Substitutions in a nanobody against a Sphingomonas PqqD family chaperone

The starting design is a 125-residue nanobody modelled with its CDR3 loop lying along a strand of its target, a PqqD family peptide modification chaperone from an unclassified Sphingomonas. Every structure and outcome here is a computed prediction, untested by experiment.

Target sequence: MFVRSPSALWTELDGQFMLMNIENGSYYEMAGIGGAIWQMLETPQSEAELIEAILSRYDVERDQCTRDVRAFLDKLVATHVVTEQPDSAGTTAPPAG

Starting binder, numbered sequentially rather than by an antibody scheme: DVQLVESGGGLVQPGGSLRLSCAASGRTSGIVFMGWFRQAPGKAREFVVAILGNSRTVDAVSLEGRFTISRDNAKNTVYLQINSLRPEDTAVYYCASALRSGRRGRFMVEFNLYWGQGTLVTVSS

Structure prediction before any mutation:
Amino acid sequence: MFVRSPSALWTELDGQFMLMNIENGSYYEMAGIGGAIWQMLETPQSEAELIEAILSRYDVERDQCTRDVRAFLDKLVATHVVTEQPDSAGTTAPPAG
Amino acid sequence: DVQLVESGGGLVQPGGSLRLSCAASGRTSGIVFMGWFRQAPGKAREFVVAILGNSRTVDAVSLEGRFTISRDNAKNTVYLQINSLRPEDTAVYYCASALRSGRRGRFMVEFNLYWGQGTLVTVSS
């Protein structure tokens, strides 16, 4: 599950999202599909949910969409504007030992 | 490779106004964003206002429109007009600029931020 980081600095202007990460000195602009994904991340979303939502709204090829969405989410997590939430149930089995 | 120099900070009375300047030099042709942030003692740096390459402006909603940015393209300079100053506006004000980094994602465009040294604004009677 992916969700917006509470500490992300962002704003919207004319349907374009601008994100800032003070810690790594980066600035991002996104619109279109990137903006749509950012809007969906107001609530927790899985990669699969994001891919299916994009395929239903845009005329894009599934394999390319999958690659692009994965790369985009990886970048957002790496820059700390999105977090990947684990299952809230926690670990129910110890490591093999 | 951009250098940012802020000026215009100082001591002002509550209710007063102040105009800050940020001059950019160096490789300024790639600037797509210039903006202002501030940091009060013991607090995190926060966004104030910015002007984009298309001359549109964005401000922090919590600041109630008291902060206005303008730009002089011939001088590569942005100005921050601060009105109705309050003691809680006391902070070091930093200019920031975003330059094209050459990295392009499928769904986003990435830029690097550059920062000035800051200029202190103190609001006190």

Binder V109, F111 and L113 make backbone hydrogen bonds with target E29, Y27 and G25. Nearby, binder F107 nestles against the target's helices, while CDR1, CDR2 and framework residues cover the strands and target I22. Each round alters the working design, the best found so far.

Round 1 combines R106Y, M108L and N112D. Binder R106 forms a salt bridge with target D68, M108 touches target Y28, M30, F72 and K75, and N112 grazes target G25. Through these substitutions, predicted affinity falls, and the starting design stays. No reliable pose emerges to explain why.

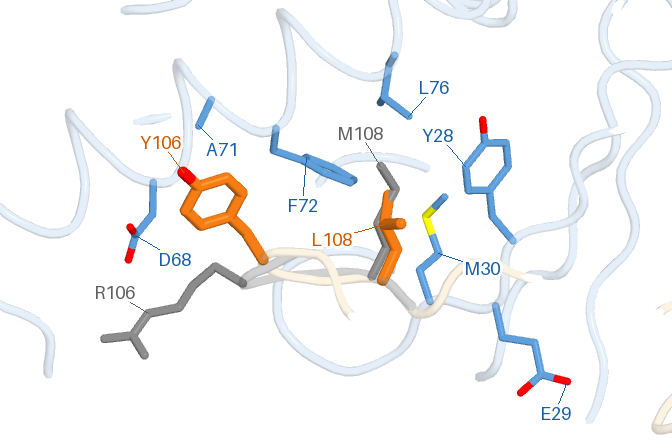
M108L and R106Y near target Y28, D68 and F72, with old side chains gray, new ones orange and target residues blue. Dashes in these pictures mark polar contacts in a single prediction; the description keeps to bonds found in a majority of the models.

Round 2 tries R56I, F107L and E110N. Binder R56 and E110 form salt bridges with target D14 and K75, while F107 fills a pocket lined by target I33, G34, I37, D68, V69 and F72. The set leaves modelled binding about where it was and is not kept. Both bridges vanish, and L107 reaches only target I33 and F72. The pose shifts, and new contacts from binder V32 and F47 may compensate.

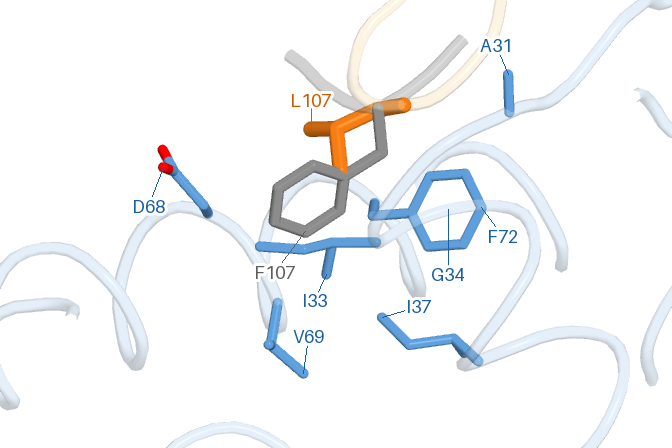
F107L beside target I33, I37 and F72.

Round 3 pairs L52Y with F111G. Binder L52 touches target M18, and F111 rests against target Y27 and E29. Under this pair, predicted affinity moves upward, and both are carried forward. In a shifted pose, Y52 meets target T11, G111 keeps the backbone bond, and binder R100 and S101 gain polar contacts. Removing the ring at 111 may let the loop resettle, but neither substitution can be credited alone.

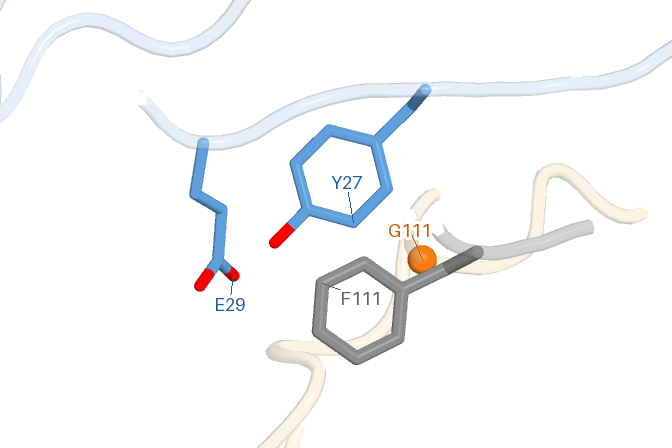
F111G beside target Y27 and E29.

Round 4 makes E110M, where the glutamate now touches only target Y28. With this modification, computed affinity rises, and M110 joins the working design. It lies against target Y28 and K75, and another shift brings binder Y52 onto target L13 and M18. Methionine probably suits the nonpolar surface offered by an aromatic ring and a lysine's hydrocarbon stem.

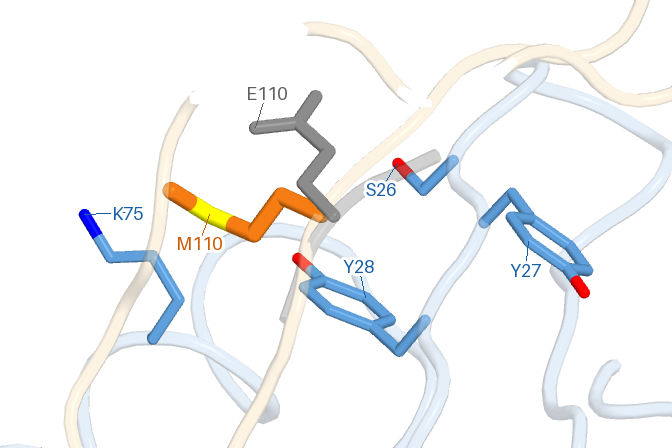
E110M beside target Y28 and K75.

Round 5 tests M108E, replacing a methionine that contacts target Y28, F72, K75 and L76. Placed in the working design, it shifts predicted binding unfavorably and is dropped. E108 gains a salt bridge to target K75 but loses L76, and the pose moves, pulling binder Y52 off target L13 and M18. Those losses may outweigh the new charge pair.

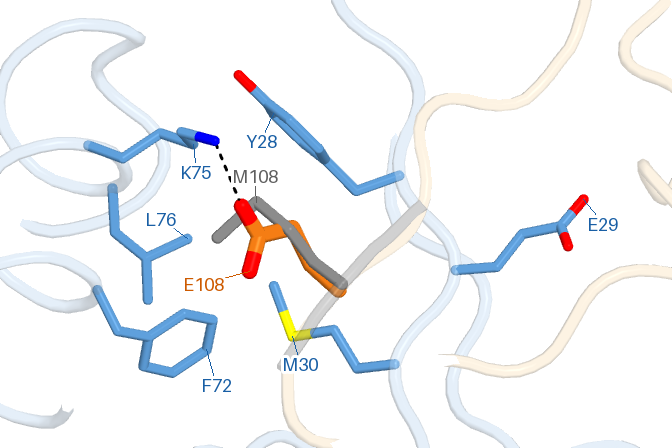
M108E among target Y28, F72, K75 and L76.

Round 6 introduces V109P and G111S at residues whose backbones bond to target E29 and Y27. Under these substitutions, expected affinity moves sharply downward, and neither is kept. The binder cannot be placed with confidence. Proline lacks an amide hydrogen and could disrupt the strand pairing, though the serine may also contribute.

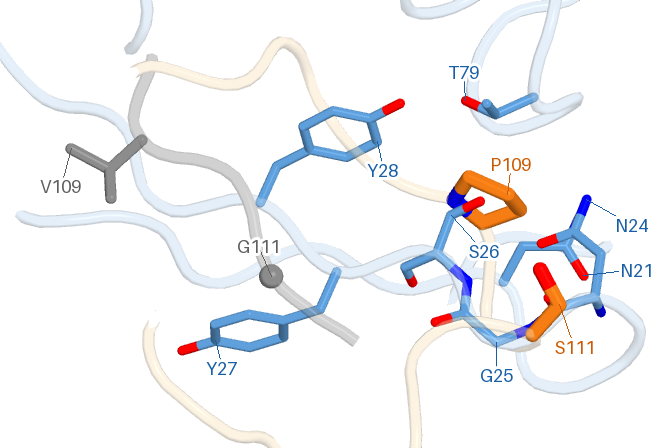
V109P and G111S overlaid on the earlier pose, near target S26, Y27 and Y28.

Round 7 combines R106K, M108E and N112S. Binder R106 pairs with target D68, M108 sits by target Y28 and F72, and N112 brushes target G25 and Y27. So modified, the binder falls in predicted affinity, and the working design stands. E108 bridges to target K75 and S112 remains peripheral, but K106 touches target D68 without a salt bridge, which may be part of the cost.

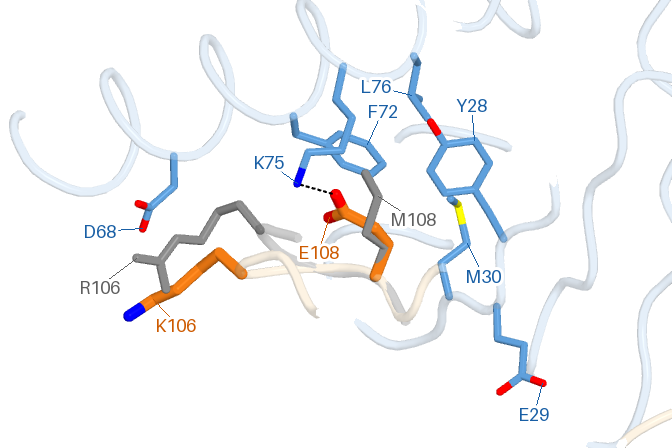
M108E and R106K near target D68, F72 and K75.

Round 8 makes V58R at a valine that only skims target T11. It leaves computed binding essentially unchanged and is not adopted. R58 hydrogen bonds to the backbone of target E12 and touches L13, but binder Y52 loses target M18, so gains and losses may cancel.

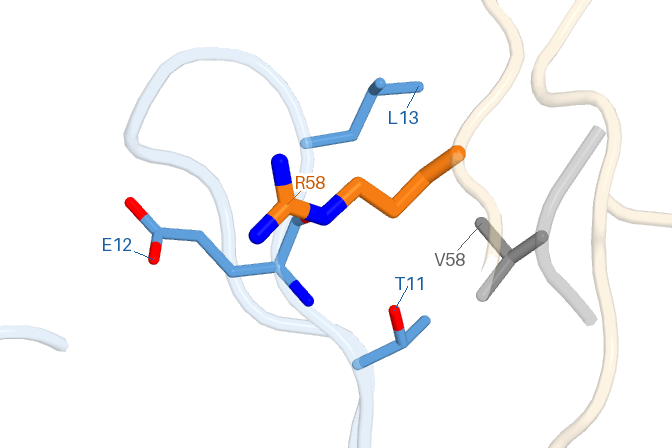
V58R beside target T11, E12 and L13.

Round 9 tries L113F, where leucine fits among target M20, I22, G25 and Y27. Under L113F, modelled affinity moves downward, so leucine stays. The backbone bond survives, but F113 misses target I22 and binder F33 loses target M20. The larger, rigid ring probably fits this space less well.

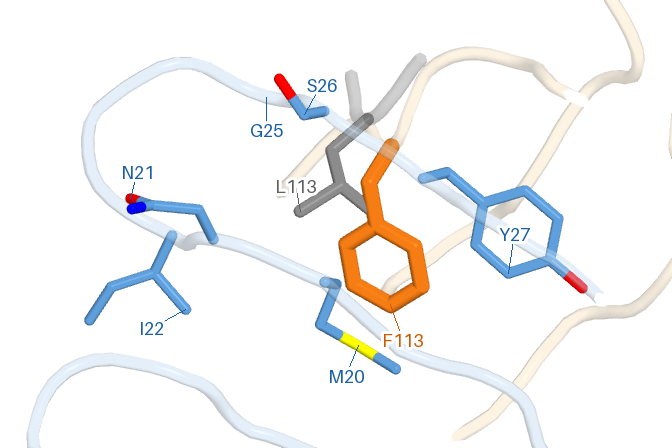
L113F among target M20, I22, G25 and Y27.

Round 10 pairs F33Y with N54S. Binder F33 lies against target M20 and Y27, while N54 has no lasting contact. Through this change, predicted affinity holds roughly steady, and the pair is set aside. Y33 adds a hydrogen bond to target T11, and S54 remains free. Binder L113 loses target I22 and Y27, perhaps offsetting the gain.

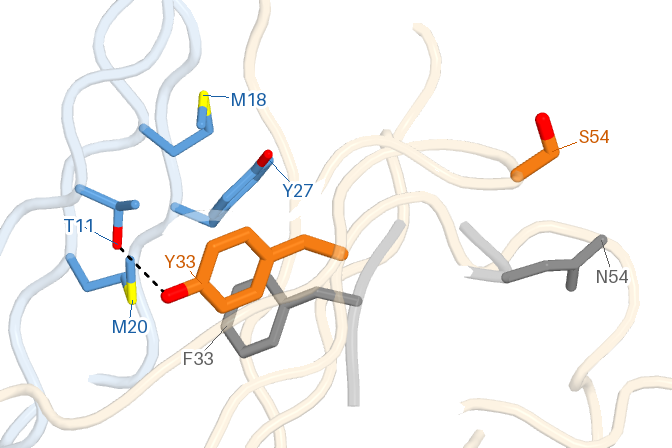
F33Y and N54S with target T11, M18, M20 and Y27.

Round 11 brings A98L, R106K and G111K. Binder A98 touches target Y27, G111 bonds to that residue's backbone, and R106 pairs with target D68. In the working design, these shift expected binding very unfavorably and are discarded. No dependable pose results, so crowding around target Y27 by the larger side chains is only a possibility.

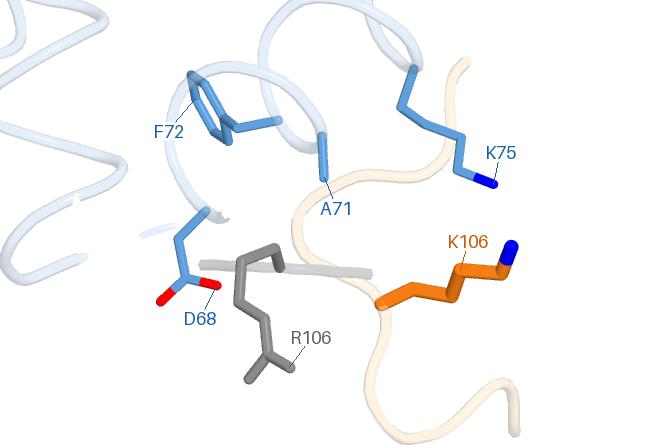
R106K overlaid on the earlier pose, near target D68 and F72.

Round 12 tests F107Y, where phenylalanine occupies the pocket around target I33, I37 and F72. Under F107Y, computed affinity moves downward, and phenylalanine is retained. Tyrosine touches the same residues, though binder R56 loses its bridge to target D14. Burying a hydroxyl in a largely nonpolar pocket is a likely penalty.

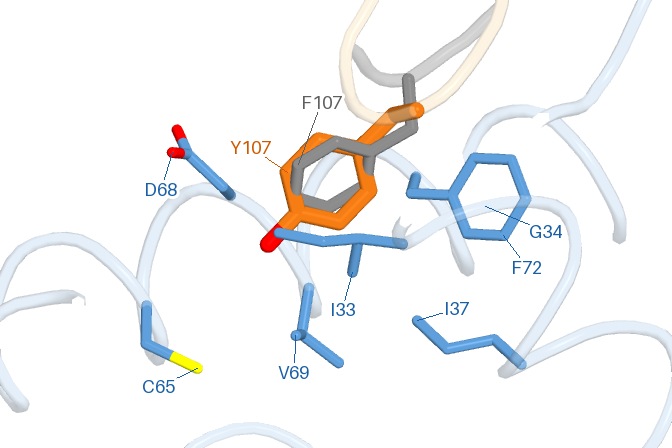
F107Y among target I33, I37, V69 and F72.

Round 13 makes Y52T, removing a ring that rests on target L13 and M18. With this substitution, predicted affinity falls steeply, and tyrosine stays. T52 touches target T11 instead, and the shifted pose loses the salt bridges from binder R56 and R100 to target D14 and E29. The large ring seems to help hold the binder's orientation.

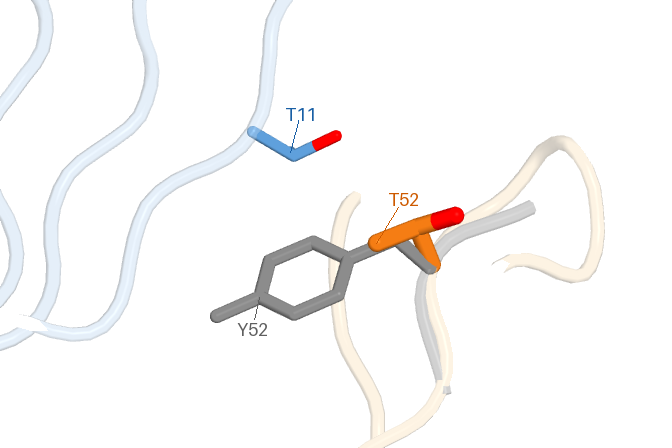
Y52T beside target T11, with the earlier binder overlaid on the new pose.

Round 14 combines M108E, V109I and N112S. Binder M108 contacts target Y28, F72, K75 and L76, V109 bonds to the backbone of target E29, and N112 grazes target G25 and Y27. Together the substitutions shift modelled binding favorably, and all are carried forward. E108 touches target Y28, M30 and F72 and bridges to K75, while I109 and S112 keep their predecessors' contacts. This variant differs from that of round 7 only in having I109 and retaining R106, so the glutamate's value appears to depend on its neighbors. The contacts do not show what isoleucine adds.

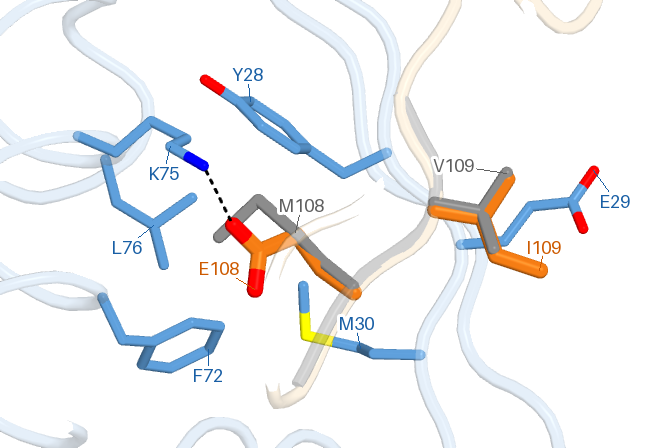
M108E and V109I near target Y28, E29 and K75.

Round 15 tries N54T, A98Y and F107W. Binder N54 just reaches target D14, A98 touches target Y27, and F107 fills the helical pocket. Under this set, predicted affinity moves far downward, and none is kept. There is no trustworthy pose, but the bulkier residues at 98 and 107 may overfill their sites.

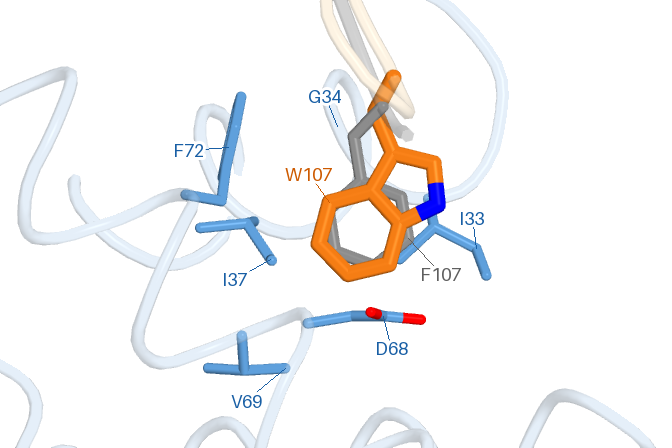
F107W with target I33, I37, V69 and F72.

Round 16 restores starting residues through Y52L, I109V and S112N. Binder Y52 covers target L13 and M18, I109 bonds to target E29, and S112 skims target G25 and Y27. Through these reversions, computed affinity falls greatly, and the working design stands. The pose shifts and L52 moves to target L9, while contacts at 109 and 112 change little. Round 13 suggests that losing tyrosine contributes, though it is not isolated here.

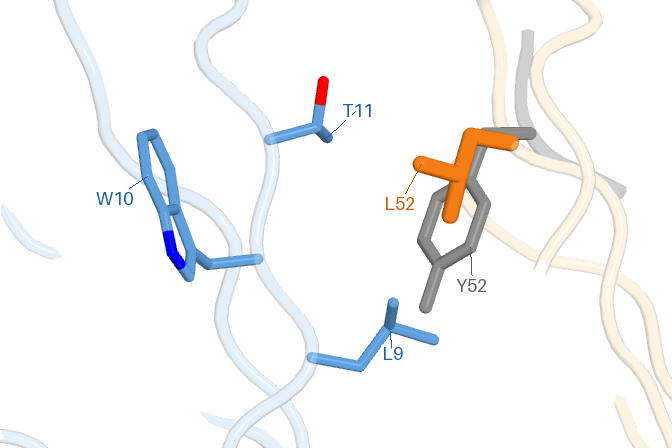
Y52L near target L9, W10 and T11, with the earlier binder overlaid on the new pose.

Round 17 makes E108I, replacing the glutamate that touches target Y28, M30 and F72 and pairs with K75. It shifts predicted binding very unfavorably and is rejected. Isoleucine keeps the nonpolar contacts but cannot form the salt bridge. That loss is a likely cause in this setting, and because uncharged methionine served well earlier, isoleucine's branched shape may matter too.

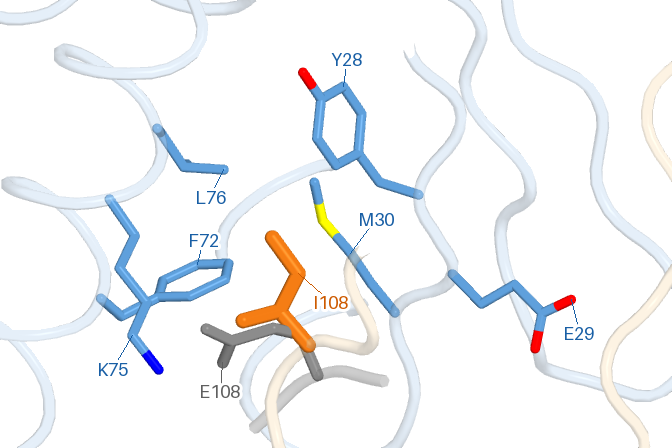
E108I among target Y28, M30, F72 and K75.

The best design overall comes from round 14 and carries L52Y, M108E, V109I, E110M, F111G and N112S. It is predicted to bind far better than the start, with moderate confidence in its modelled interface.

Final sequence: DVQLVESGGGLVQPGGSLRLSCAASGRTSGIVFMGWFRQAPGKAREFVVAIYGNSRTVDAVSLEGRFTISRDNAKNTVYLQINSLRPEDTAVYYCASALRSGRRGRFEIMGSLYWGQGTLVTVSS

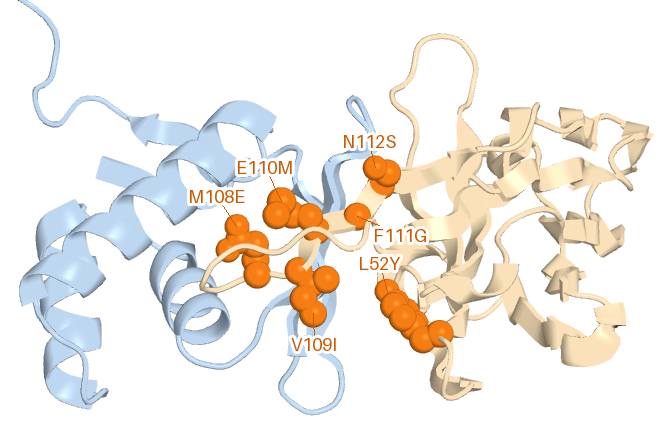
The whole final complex, with the target pale blue, the binder pale orange and side chains that differ from the start as orange spheres.

For this target, the predictions favor a CDR3 whose backbone at 109, 111 and 113 pairs with target E29, Y27 and G25. Around that strand they favor phenylalanine at binder 107 for the helical pocket, methionine at 110 against target Y28 and K75, and leucine at 113. In CDR2, they favor tyrosine at 52 over target L13 and M18. Glutamate at binder 108, paired with target K75, is favored in the company of binder R106, I109 and S112, but not as a lone replacement for methionine.

The predictions disfavor tyrosine at binder 107, phenylalanine at 113, isoleucine at 108 and smaller residues at 52. Less certainly, since the evidence comes from combined substitutions, they argue for keeping 98 and 111 small and avoiding proline at 109 and tryptophan at 107. Extra hydrogen bonds from 33 or 58 bring no clear predicted gain, so a new contact is best weighed against those it displaces.